The target was the preprotein translocase subunit SecB from Streptococcus.

Target sequence: MDDYRAKITFSNYMVTELHYEQNSNYDFDAEKLDVDFNIKSKVQISQTNAAVSLSVICGREDNSECPFIIRVSLMGIFEYEGNIKSEEAKSLLTTNAIAILFPYLRSLVSDISGKSNIYPQYRLPLINVVAMLKENDDIEVIDIDE

Starting minibinder sequence: GNHPPFAHDDSEEEIEEMAELAVLYFQALEKFLEDGVPDEEEFDELAANLIAAYARQFSEEVREKFLEAFERKLEEARRR

All structures and changes in binding described here were predicted by computation, and none was measured.

The first step combined Glu17Arg and Glu20Leu in the binder's first helix with Leu50Phe in its second. The starting design had no reliable placement on the target, so the original residues had no assignable partners. The predicted outcome was a loss in binding. Removing two acidic groups and adding an aromatic ring did not settle the pose, and the mutations were dropped.

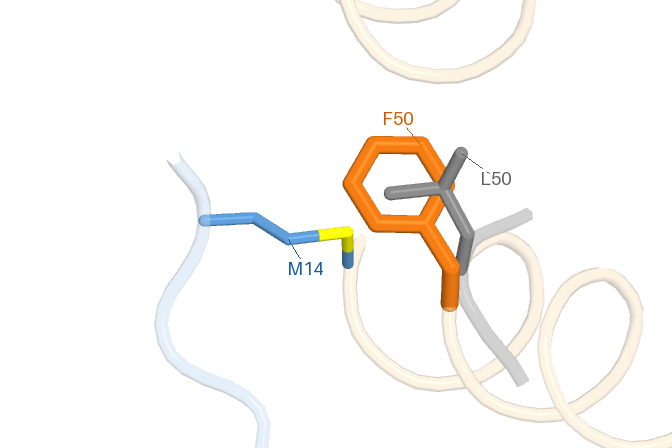
Leu50Phe is shown near target Met14, with the old binder laid onto the new pose, the old side chain in gray, the new one in orange and the target in blue. Only one of the repeated predictions is pictured each time, with dashes for its possible hydrogen bonds; the discussion ignores those that don't recur across predictions.

The second step introduced Glu13Asp in the first helix and Glu45Asp and Leu50Tyr in the second, again at positions without known partners. The variant was predicted to bind worse than the starting design and was discarded. Aspartate keeps the charge of glutamate but favors helices less, a possible cost that the uncertain pose left unconfirmed.

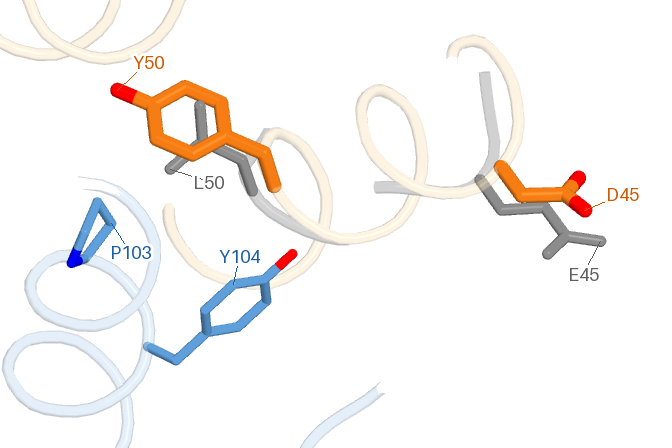
Leu50Tyr and Glu45Asp are shown with target Pro103 and Tyr104, the old binder laid onto the new pose.

The third step made Glu14Asp and Leu21Tyr in the first helix and Leu46Trp in the second. None of the replaced residues had defined contacts. With these mutations in the sequence, predicted affinity was lower. Exchanging two leucines for larger aromatics brought no dependable binding mode, and the starting design was kept.

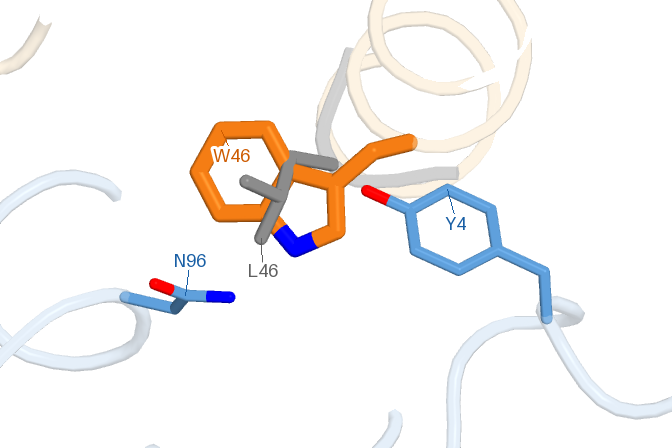
Leu46Trp is shown with target Tyr4 and Asn96, the old binder laid onto the new pose.

The fourth step paired His3Asn and Ala7Ser, in the binder's N-terminal loop, with Leu50Lys, all at sites whose partners were unknown. Against the starting design, the variant lost on predicted affinity and was set aside. Lysine put a charge in place of a hydrophobic helical side chain, but the placement remained too uncertain to explain the loss.

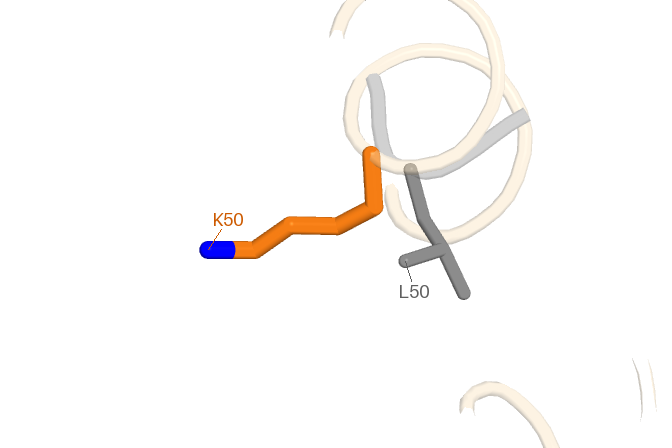
Leu50Lys is shown with the old binder laid onto the new pose and no target residue close enough to draw.

The fifth step changed two leucines with no established contacts, through Leu29Ala in the first helix and Leu74Met in the third. The pair rendered the binder less potent in the prediction and was not retained. Alanine removed most of a hydrophobic side chain, though with the pose still unresolved, the loss could not be traced to any contact.

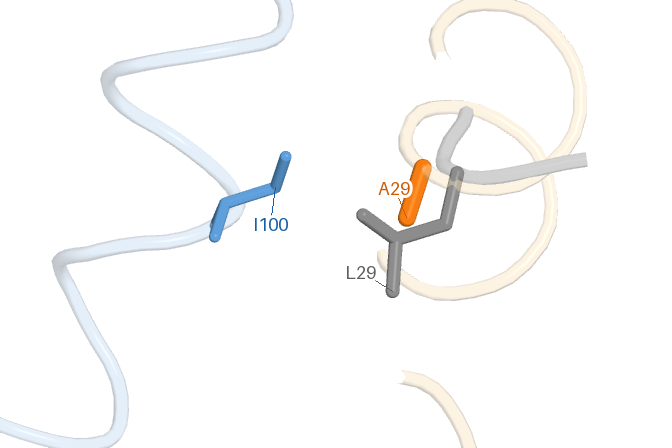
Leu29Ala is shown near target Ile100, with the old binder laid onto the new pose.

The sixth step placed tyrosines in the N-terminal loop and first helix through Phe6Tyr and Glu17Tyr. Neither original residue had an identifiable partner. Relative to the starting design, the computed outcome was a loss. Tyrosine can both pack and hydrogen bond, but no trustworthy interface emerged, and both mutations were dropped.

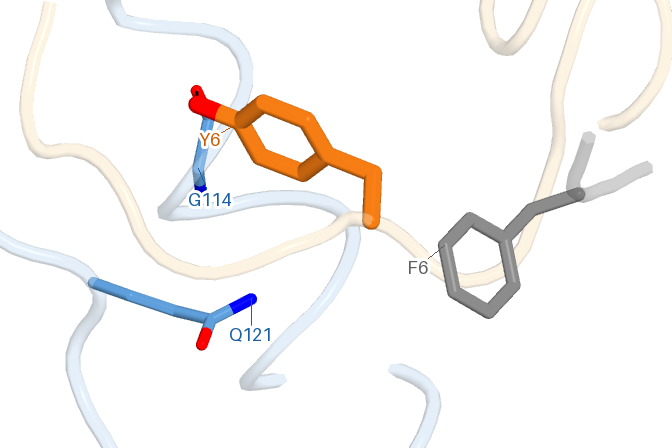
Phe6Tyr is shown with target Gly114 and Gln121, the old binder laid onto the new pose.

The seventh step combined Glu13Arg and Phe32Tyr in the first helix with Leu50Arg in the second, replacing residues of undetermined role. This more positively charged variant was predicted to bind worse, lacked a credible pose and was discarded. Phenylalanine, tyrosine, lysine and arginine at binder position 50 had now each appeared in a losing variant, though always alongside other mutations.

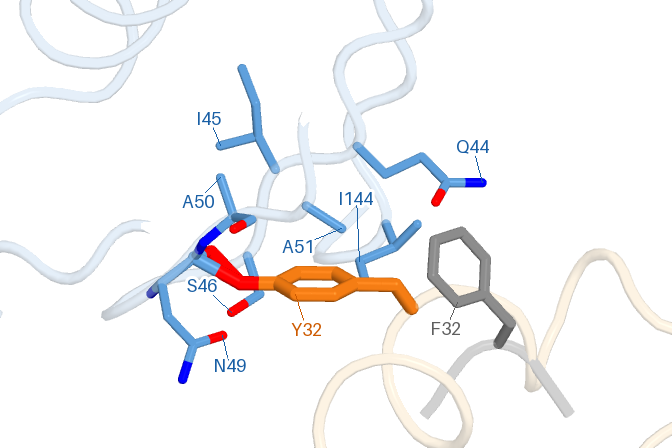
Phe32Tyr is shown with target Gln44, Ile45, Ser46 and Ile144, the old binder laid onto the new pose.

The eighth step made Glu14Tyr in the first helix and Tyr54Leu in the second, where the original contacts were likewise undefined. Once both were present, expected affinity was lower, and the starting design stayed. The pair removed a charge at one site and a hydroxyl-bearing ring at the other, but no reliable pose showed whether either mattered.

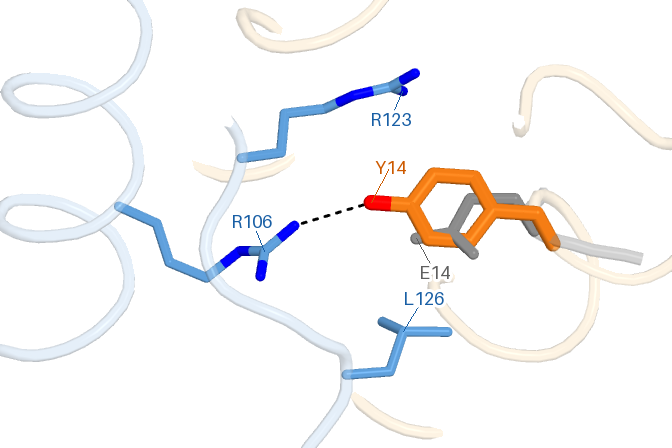
Glu14Tyr is shown with target Arg106, Arg123 and Leu126, the old binder laid onto the new pose.

The ninth step introduced His3Pro and Ala7Gly in the N-terminal loop and Gln57Asp in the second helix, none replacing a known contact. The variant lost to the starting design on modelled affinity and was dropped. Proline restricts a backbone and glycine loosens it, but the pose stayed ambiguous and offered no explanation.

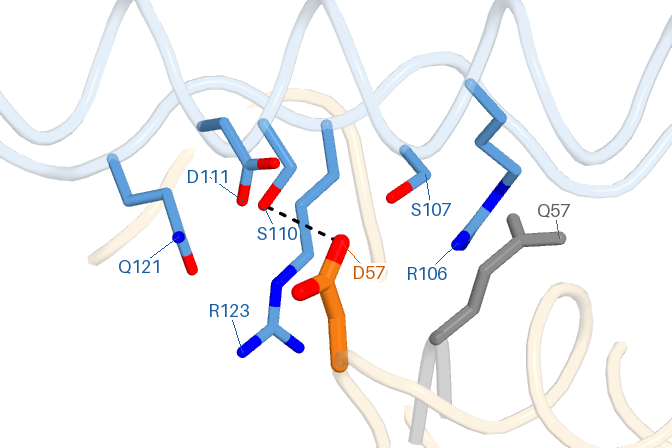
Gln57Asp is shown with target Arg106, Ser107, Asp111 and Arg123, the old binder laid onto the new pose.

The tenth step combined His8Tyr in the N-terminal loop with Asn49Ala in the second helix. Neither old residue had assignable contacts. Together the mutations rendered the binder far more potent in the prediction, and the variant became the best design so far. It adopted a well-defined pose in which Ala49 packed against Phe10, on a target strand, while Tyr8 only grazed target Gln121 and Arg123. A small, nonpolar, helix-favoring residue plausibly let the second helix lie close to the aromatic ring, although the two mutations were not tested separately.

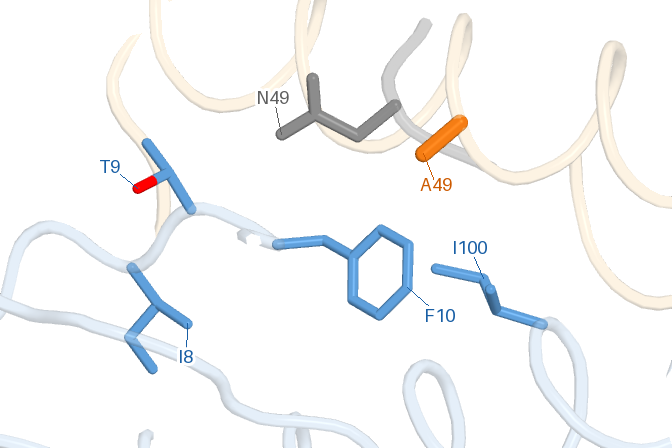
Asn49Ala is shown with target Ile8, Thr9, Phe10 and Ile100.

The eleventh step altered the binder's loops with Asp10Tyr, Val37Glu and Pro38Ile. Val37 had rested against target Glu88, whereas Asp10 and Pro38 had no persistent partners. Compared with the best design so far, the predicted outcome was a large loss, and the mutations were rejected. The variant could no longer be placed reliably. Removing proline may have loosened the turn between the first two helices, and Glu37 may have been uncomfortable near an acidic partner, but no single mutation could be blamed.

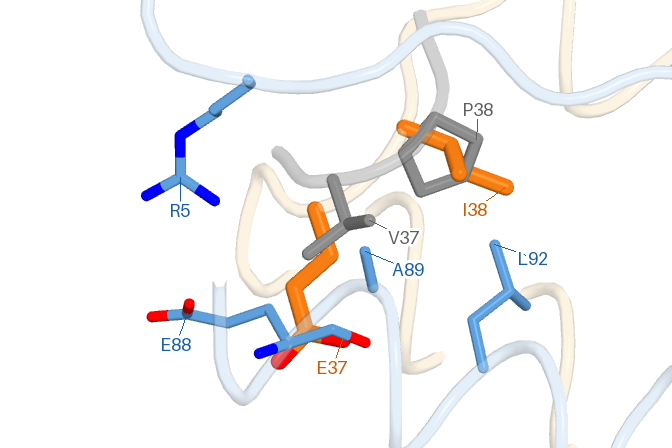
Val37Glu and Pro38Ile are shown with target Arg5, Glu88, Ala89 and Leu92, the variant laid onto the earlier design's pose.

The twelfth step made Tyr8Asp and Ala49Leu. Binder Tyr8 had lightly brushed target Gln121 and Arg123, and Ala49 had sat against target Phe10. The variant was predicted to bind far worse than the best design so far and was discarded. Here too the defined pose disappeared. Leucine may have been too bulky for the space beside Phe10, which would fit the earlier gain on replacing asparagine with alanine. However, position 8 changed on both occasions, so its tyrosine may also have mattered.

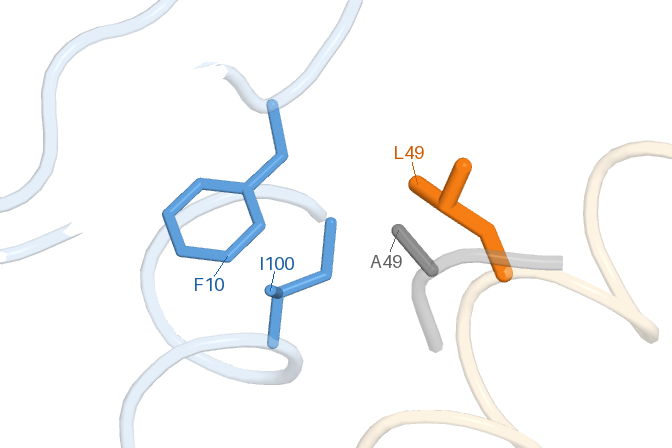
Ala49Leu is shown with target Phe10 and Ile100.

The thirteenth step combined Phe32Lys in the first helix, Val37Glu in the following loop and Arg56His in the second helix. Phe32 had packed against target Ser91, Leu92 and Thr95, Val37 had lain on target Glu88, and Arg56 had made only marginal contact with target Tyr104. With these mutations, predicted affinity was far higher, and all three were carried forward into a new best design so far.

Lys32 hydrogen bonded to the backbone of target Ser91 and to the side chains of Ser91 and Thr95, suggesting that this hydroxyl-bearing stretch of helix suited a flexible donor better than a ring. Glu37 and His56 kept their predecessors' contacts, so Glu37 was evidently tolerated in this combination. Elsewhere, binder Asn2 gained packing and a hydrogen bond with target Tyr104, and binder Phe6 left target Pro120 and formed a backbone hydrogen bond to target Asp111. Lys32 offered the most direct explanation for the gain, but its share was not isolated.

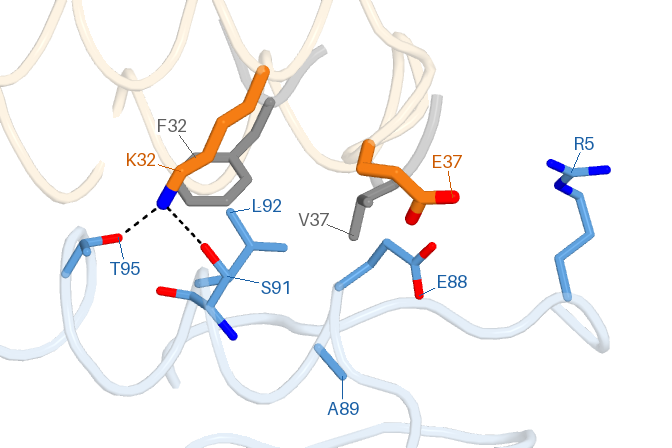
Phe32Lys and Val37Glu are shown with target Glu88, Ser91, Leu92 and Thr95.

The fourteenth step introduced Met18Tyr and Tyr25Leu in the first helix. Met18 had packed on target Leu126. Tyr25 had lain against target Ala99, Asn128 and Val130, hydrogen bonding to Asn128 and to the backbone of Val129 and Val130. Against the best design so far, the variant lost heavily on predicted affinity and was not kept.

Leu25 retained only the contact with Ala99. Tyr18 packed on target Pro103 and hydrogen bonded to its backbone and to target Ser107. Binder Leu46 picked up target Asn96, but binder Leu29 lost it, and Lys32 lost its bonds to the target's Ser91 backbone and Thr95. The likeliest reading was that the ring and hydroxyl of Tyr25 had anchored the helix in a way leucine could not, although Tyr18 may also have displaced it.

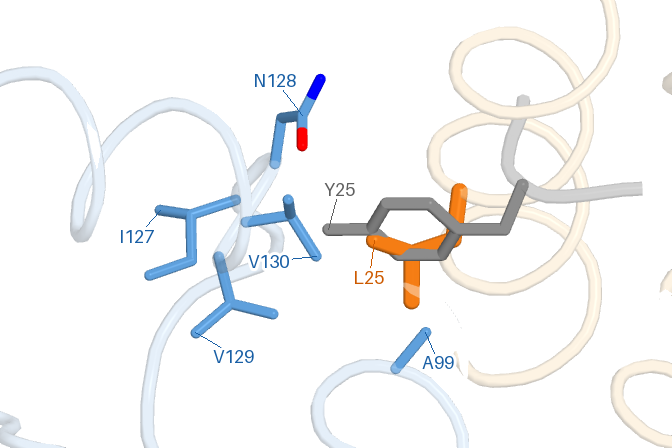
Tyr25Leu is shown with target Ala99, Ile127, Asn128, Val129 and Val130.

The fifteenth step made Asp9Glu in the N-terminal loop, Leu29Tyr in the first helix and Glu41Gln in the second. Asp9 had packed on target Arg123, Leu29 had packed on target Asn96, and Glu41 had formed a salt bridge with target Lys7. The mutations rendered the binder much less potent in the model and were dropped. The pose changed, with Tyr29 hydrogen bonding to Asn96, Glu9 lying near the like-charged target Asp111, and Gln41 finding no lasting partner. Charge repulsion, the lost salt bridge and extra bulk at position 29 could each have contributed.

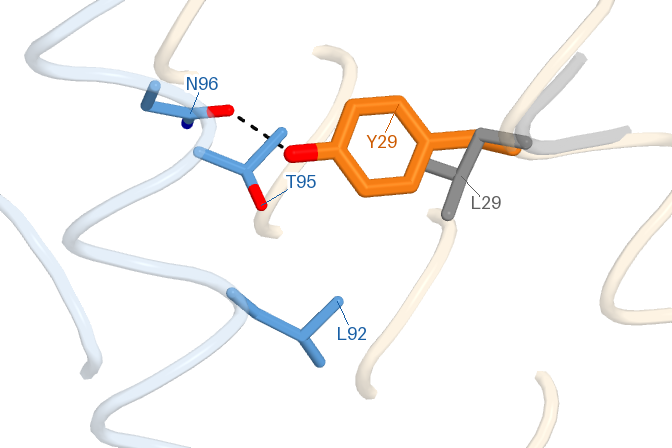
Leu29Tyr is shown with target Leu92, Thr95 and Asn96, the old binder laid onto the new pose.

The sixteenth step changed neighboring residues in the second helix through Glu45Gln and Leu46Trp. Glu45 had formed a salt bridge with target Lys7 and packed on target Thr9, while Leu46 had touched target Leu92. Relative to the best design so far, predicted binding was essentially unchanged, and the pair was not adopted. Trp46 reached into a largely hydrophobic pocket of target Ile8, Phe78, Leu92, Asn96, Ala97 and Ile100. Gln45 stayed on Thr9 but lost the salt bridge, and binder Asn2 lost its hydrogen bond to target Tyr104. Added packing may have offset the lost polar interactions, or neither may have mattered much.

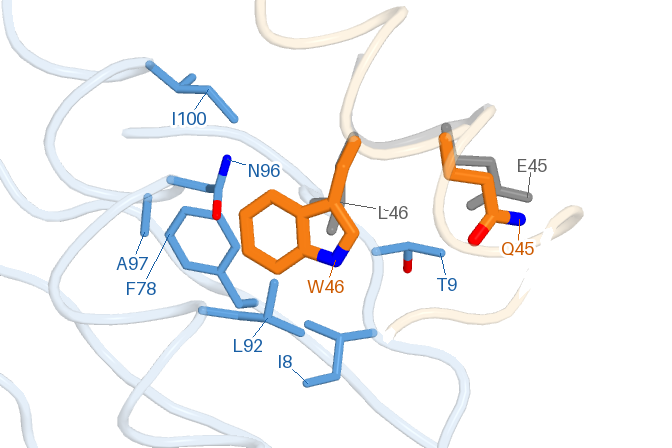
Leu46Trp and Glu45Gln are shown with target Ile8, Thr9, Phe78, Leu92, Asn96, Ala97 and Ile100.

The overall best design came from the thirteenth step and carried His8Tyr, Phe32Lys, Val37Glu, Asn49Ala and Arg56His. It had a confidently modelled interface and was predicted to bind far better than the starting design.

Final sequence: GNHPPFAYDDSEEEIEEMAELAVLYFQALEKKLEDGEPDEEEFDELAAALIAAYAHQFSEEVREKFLEAFERKLEEARRR

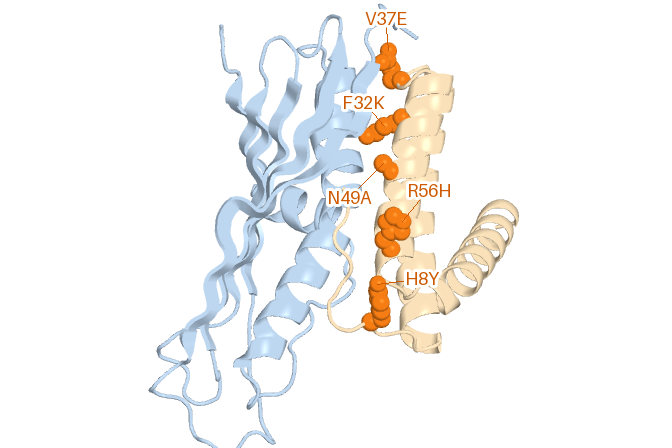
The final complex is shown with the target in pale blue, the binder in pale orange and side chains that differ from the start as orange spheres.

The predictions favored a small nonpolar residue at binder position 49 against target Phe10, tyrosine at 25 to pack and hydrogen bond around target Asn128 to Val130, and lysine at 32 to bond with target Ser91 and Thr95. Each preference was inferred from mutations made in combination. In the favored model, binder Met18, Leu21, Leu29, Leu46, Leu50, Ala53 and Tyr54 supplied mostly hydrophobic packing against the target surface from Leu92 to Tyr104 and at Leu126 and Ile127. Acidic residues met the target's basic ones, with binder Glu14 pairing with Arg106, Asp39 with Arg5, and Glu41 and Glu45 with Lys7.

The predictions disfavored combinations that enlarged binder position 49 while removing Tyr8, replaced Tyr25 or Pro38, or neutralized Glu41 while enlarging position 29 and bringing an acid near target Asp111. Tryptophan fitted at position 46, but alongside Glu45Gln its added contacts brought no predicted gain.